Designing a minibinder against isoamylase

The target is isoamylase from the Bacteroidota/Chlorobiota group.

Target sequence: MIKKVNKRSSDQVKVTFVLPGDHPHGDEVSVVGDFNNWTPGEHEFVRRSNQTYSTNVMLPEDSRFTFRYYSEEDGWINEEDADDFEQNDFGETDCVVTT

Starting binder sequence: NKKLDELLKELDKFYKDVKAYLAGNPTEKRVEELAATVKEYVVILKETVPREGVSDVVAQMVLNKGSHILLETQVALVAALRRLRRERAAANQ

Structure prediction before any mutation:
Amino acid sequence: MIKKVNKRSSDQVKVTFVLPGDHPHGDEVSVVGDFNNWTPGEHEFVRRSNQTYSTNVMLPEDSRFTFRYYSEEDGWINEEDADDFEQNDFGETDCVVTT
Amino acid sequence: NKKLDELLKELDKFYKDVKAYLAGNPTEKRVEELAATVKEYVVILKETVPREGVSDVVAQMVLNKGSHILLETQVALVAALRRLRRERAAANQ
């Protein structure tokens, strides 16, 4: 699930990625994509007091970013609720988030 | 910038060579050595891009492309290493 909050006093959108507390991909899952140079660990999902997992990033508005989830246990995972999907150069599908 | 283009082509060739190697008969030791090479390439990428004096947009494009190639390579190597270790454990039952 992807949540977006516009910061009307700035040109930025807070984008929050949410996984359910019972997701099967273990505790070491990151969002990787254009906004963190595809680097695991920079946007790691954190377990919250409501038992969900989430991470967020501030992104410029009116923009398009490709991303995926990376699990240390399960490898690549895509967000089914992404705004769009693109084929990448590796024969796989990237998720898209727009702001 | 010719140097950054050549670096991206080198990373792409490395990725393709790794994929071809893994499709053959890989060994755990060689897979571990290739994974260490990925880490060396991450350092090279991050050191080379700022030295070339390109615009922030070009630098970000090169870093994104290079890091994505290296992550794909790392993921393939980790998957292969896990498979090889499982096969060794099964053979040693």

The structures and binding effects described here may be plausible, but all are computed and none is measured.

Q: The first candidate swaps H to W at position 68 and I to H at position 69, in the binder's third helix. Both old residues touch target F90, and H68 also meets target W38. What is the expected binding outcome?

A: Probably diminished binding. No reliable bound structure emerges, and neither swap can be blamed alone. The start remains the working design.

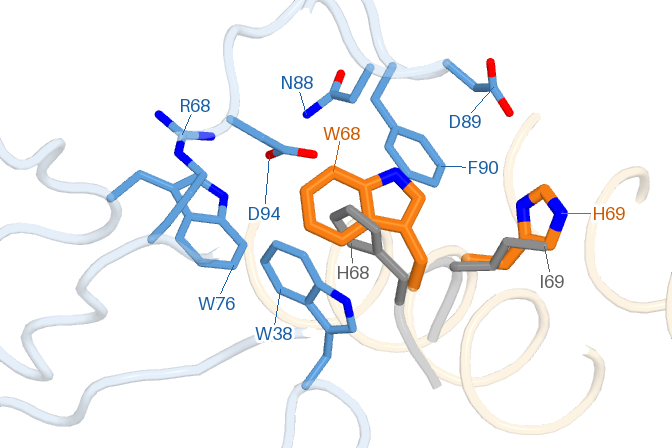
The swaps H to W at position 68 and I to H at position 69, with old side chains gray, new ones orange, and target residues, including W38 and F90, blue. Dashes in these pictures mark polar contacts in a single prediction; the description keeps to bonds found in a majority of the models.

Q: Binder N64 rests against target D34. Is N to Y at position 64 beneficial, detrimental or neutral?

A: Detrimental, by prediction. The binder's placement becomes uncertain; a bulky ring may not fit beside this target loop.

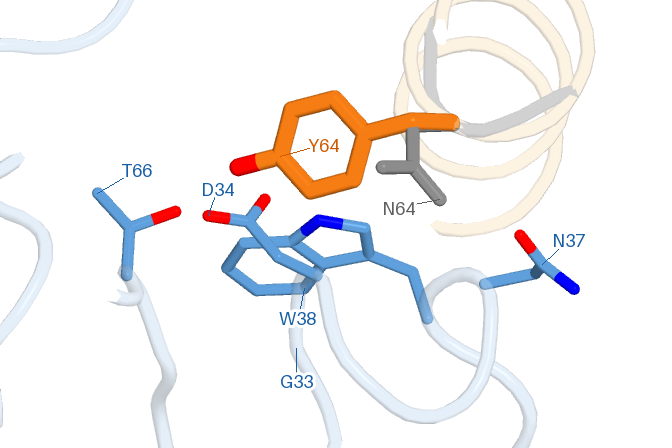
N to Y at position 64, with target D34, N37 and W38.

Q: Binder E72 lies against target W76 and F90. Does E to L at position 72 leave binding unchanged?

A: No, predicted binding goes down, with no dependable contacts to inspect. Despite the aromatic neighbours, glutamate's polar end may be useful here.

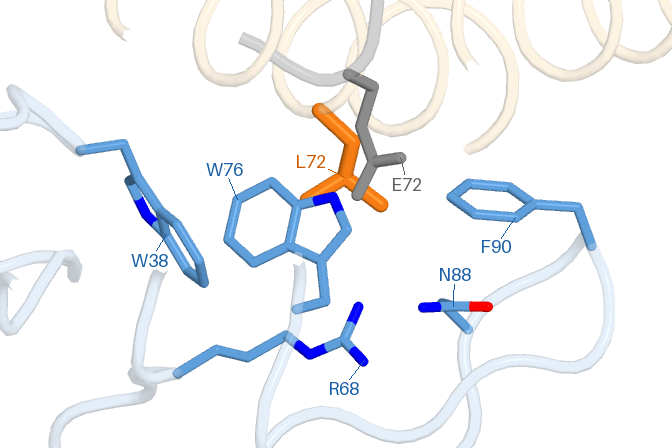
E to L at position 72, with target W76 and F90.

Q: Binder L71 nestles among target V32, W38, P40 and W76. What is expected of L to D at position 71?

A: Probably weaker binding. The modelled complex is uncertain, but burying a charge against this nonpolar patch is likely costly.

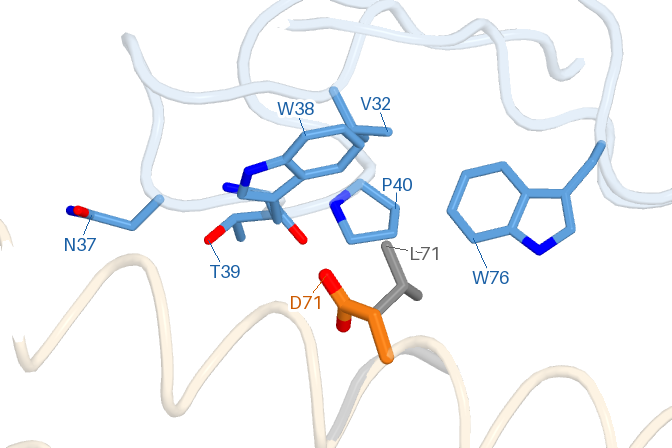
L to D at position 71, with target V32, W38, P40 and W76.

Q: Binder V75 touches target Y70 and W76. Which label fits V to L at position 75: beneficial, detrimental or neutral?

A: Detrimental, says the prediction, which cannot place the binder reliably. Leucine may be too long for the space by these rings.

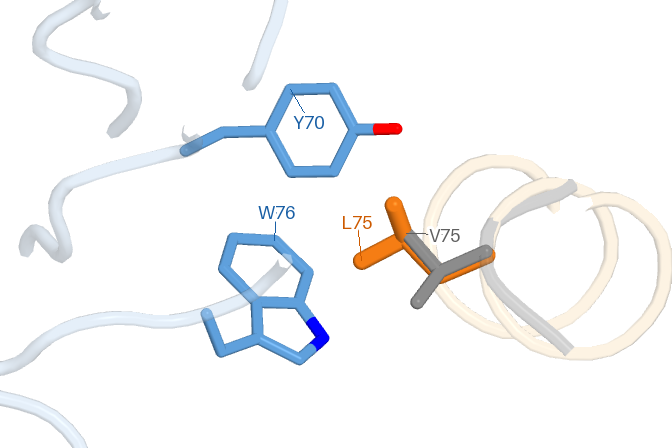
V to L at position 75, with target Y70 and W76.

Q: Binder Q60 hydrogen-bonds to target N37, which binder S67 also touches. Do Q to T at position 60 and S to H at position 67 leave binding unchanged?

A: No, computed binding falls, and the arrangement is unclear. Threonine may fall short of N37 or histidine may crowd it; their effects cannot be separated.

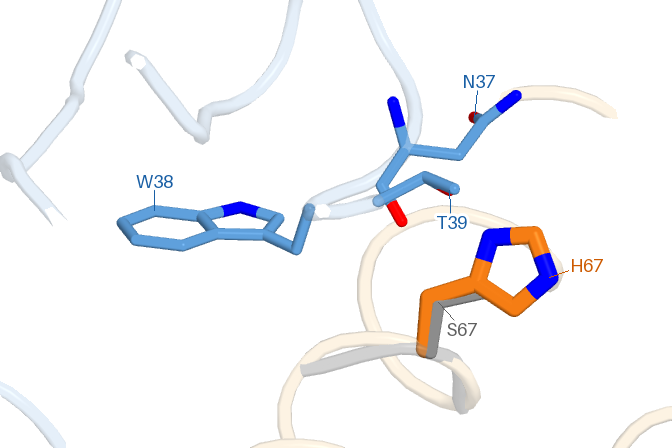
S to H at position 67, with target N37, W38 and T39.

Q: Binder Q74 has no consistent partner on the target. What is the expected outcome of Q to R at position 74?

A: Greatly improved binding is predicted. R74 forms a salt bridge with target E72, and binder R82 gains contact with target E73. A long, positive side chain seems to suit this acidic loop. This becomes the working design.

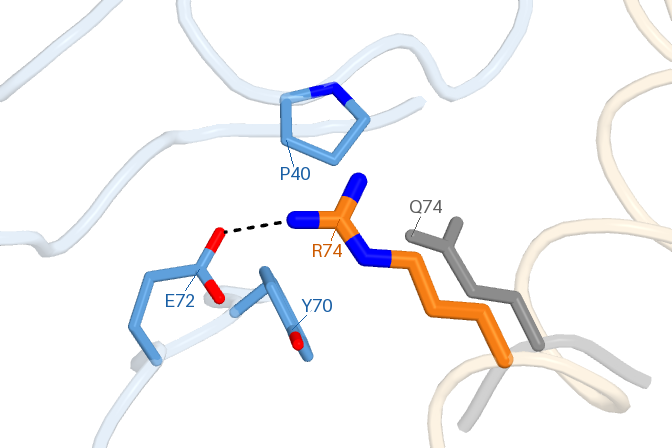
Q to R at position 74, with target P40, Y70 and E72.

Q: Binder R74 now pairs with target E72. Is R to W at position 74 beneficial, detrimental or neutral?

A: Strongly detrimental in the prediction, with no trustworthy bound structure. Tryptophan cannot form the salt bridge, which probably explains much of the loss. R74 stays.

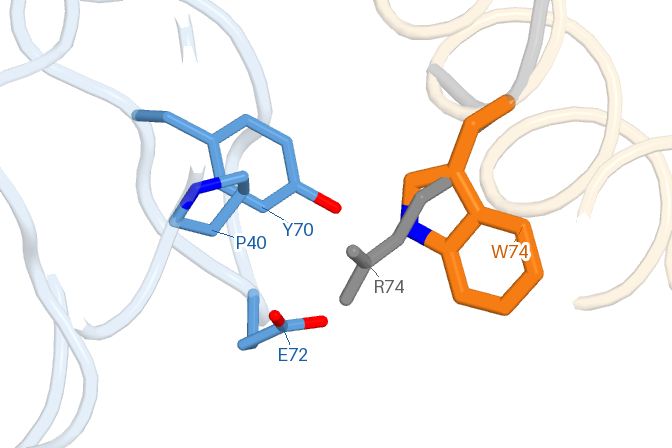
R to W at position 74, with target P40, Y70 and E72.

Q: Binder L71 still covers target V32, W38, P40 and W76. Does L to E at position 71 leave binding unchanged?

A: No, predicted binding drops sharply. The geometry is unresolved, but as with aspartate, the patch appears to reject a negative charge.

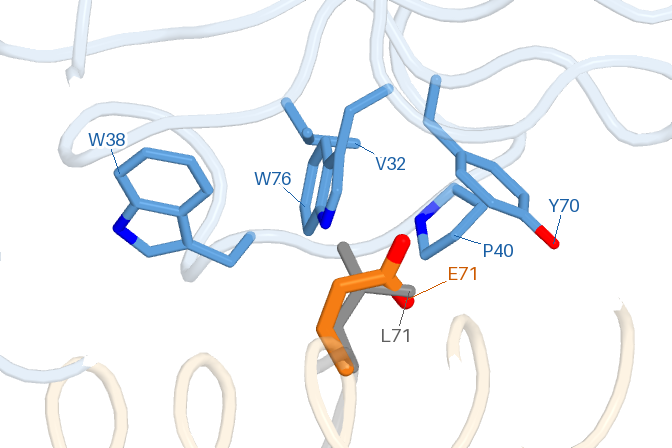
L to E at position 71, with target V32, W38, P40 and W76.

Q: In the working design, binder N64 hydrogen-bonds to target D34. What should we expect from N to Q at position 64?

A: Much weaker binding is predicted, without a clear docking position. Glutamine keeps the amide, so its extra length may spoil the hydrogen bond.

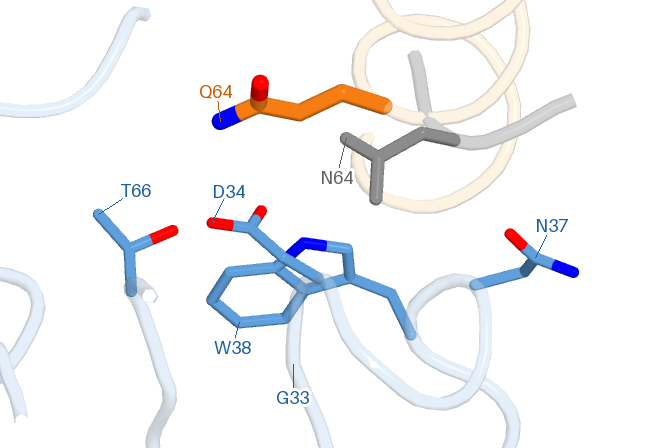
N to Q at position 64, with target G33, D34 and N37.

Q: Binder H68 leans on target W38 and F90. Is H to R at position 68 beneficial, detrimental or neutral?

A: Beneficial, as modelled. The arginine keeps both contacts and adds a salt bridge to target D94, which seems to outweigh the nearby positive charge of the target's own R68. Elsewhere, binder K65 loses a salt bridge to target D89, while binder E72 is no longer near the like charge of target E92. The swap joins the working design.

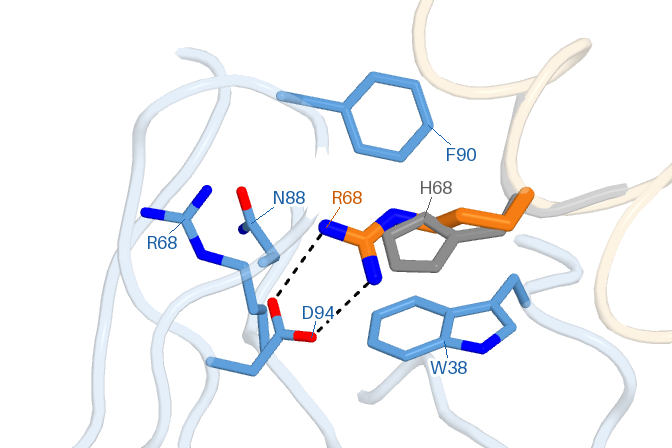
H to R at position 68, with target W38, R68, F90 and D94.

Q: Binder V75 sits against target Y70 and W76. Does V to M at position 75 leave binding unchanged?

A: No, expected binding goes down. Methionine keeps both contacts and reaches target G75, but binder R82 loses its packing against target E73. The larger side chain may nudge the helix away.

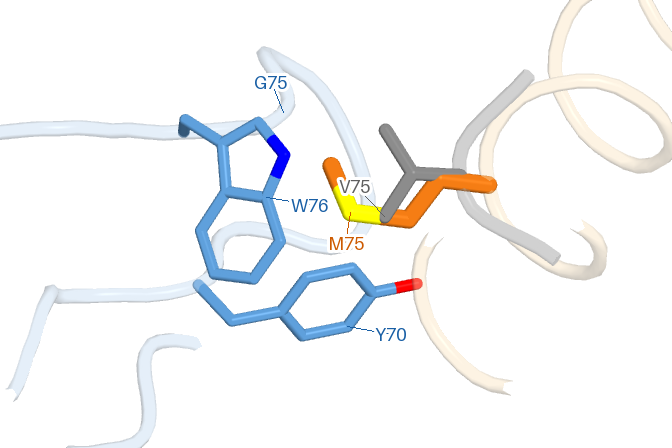
V to M at position 75, with target Y70, G75 and W76.

Q: Binder R82 hydrogen-bonds to the backbone of target E72 and E73 and rests on E73. What is the expected outcome of R to H at position 82?

A: Probably about the same binding. Histidine keeps only the packing against E73, suggesting that the hydrogen bonds add little. The working design retains R82.

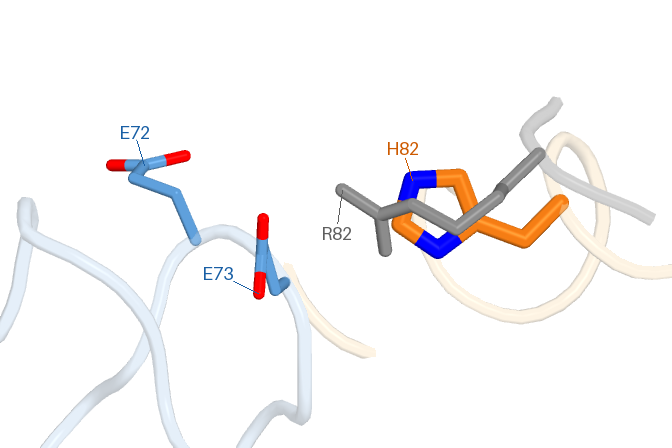
R to H at position 82, with target E72 and E73.

Q: Binder V75 contacts target Y70 and W76, while binder V78 grazes target E72. Together, are V to A at position 75 and V to M at position 78 beneficial, detrimental or neutral?

A: Beneficial, by prediction. A75 keeps both aromatic contacts, M78 just brushes target Y70, and binder R82 gains contact with target D74. Alanine may let the helix settle closer, though neither swap can be credited alone. Both are carried forward.

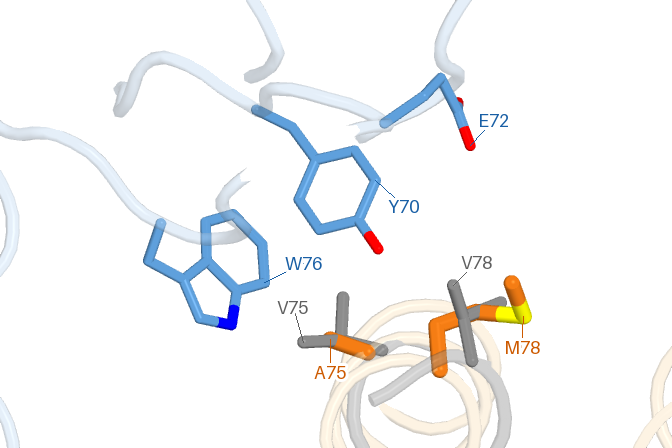
V to A at position 75 and V to M at position 78, with target Y70, E72 and W76.

Q: Binder L71 meets target V32, W38, P40 and W76, and binder R82 engages target E72, E73 and D74. Do L to Q at position 71 and R to A at position 82 leave binding unchanged?

A: Yes, predicted binding is roughly unchanged. Q71 keeps only P40 and W76, and A82 has no lasting contact. The contacts do not explain why these losses cost so little. Neither swap is kept.

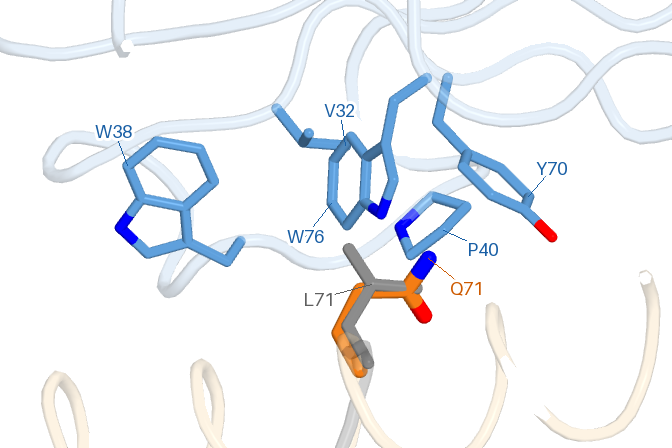
L to Q at position 71, with target V32, W38, P40 and W76.

Q: With binder L71 on the same four target residues, what is expected of L to S at position 71?

A: Probably little change in binding. Serine hydrogen-bonds to the backbone of target W38, perhaps offsetting the lost packing. Binder I69 loses contact with target F90, as does binder R82 with target D74. Leucine stays.

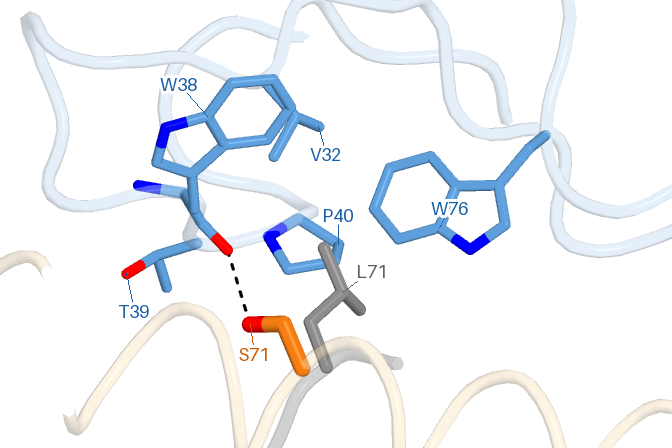
L to S at position 71, with target W38, T39 and P40.

Q: Starting again from binder L71 on that nonpolar patch, is L to V at position 71 beneficial, detrimental or neutral?

A: About neutral, as computed. Valine touches only target P40 and W76, and binder I69 and R82 lose the same contacts as with serine. Filling the patch appears unnecessary. The working design stands.

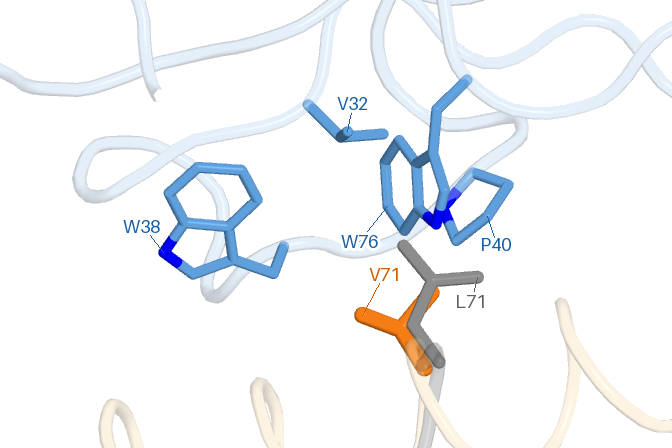
L to V at position 71, with target V32, W38, P40 and W76.

The best design overall carries Q to R at position 74, H to R at position 68, V to A at position 75 and V to M at position 78. It is predicted to bind far better than the start, with a confidently modelled interface.

Final binder sequence: NKKLDELLKELDKFYKDVKAYLAGNPTEKRVEELAATVKEYVVILKETVPREGVSDVVAQMVLNKGSRILLETRAALMAALRRLRRERAAANQ

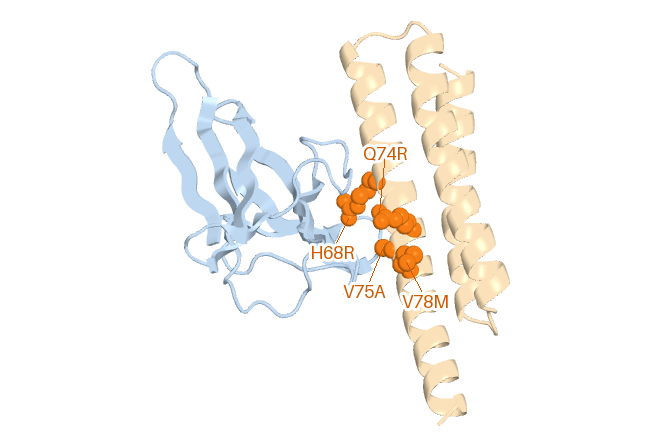
The whole final complex, with the target pale blue, the binder pale orange, and side chains that differ from the start as orange spheres.

Against this target, the predictions favor a helix that lies across target W38, Y70, W76 and F90 and offers positive charges to the acidic residues nearby. On the binder, that means arginine at position 74 for target E72, and arginine at position 68 for target D94. They also favor keeping binder N64, which hydrogen-bonds to the backbone of target D34, and binder E72, which hydrogen-bonds to target W76. Position 75 appears to suit a small side chain, with alanine tested only alongside M78. Binder Y15 and I69 add packing on target F90, and binder S67 on target N37, though none is tested alone.

In the later designs, position 71 tolerates uncharged replacements, even polar ones, and position 82 can do without arginine. The predictions argue against an acidic residue at binder position 71, longer side chains at 64 or 75, leucine at 72 and tryptophan at 74.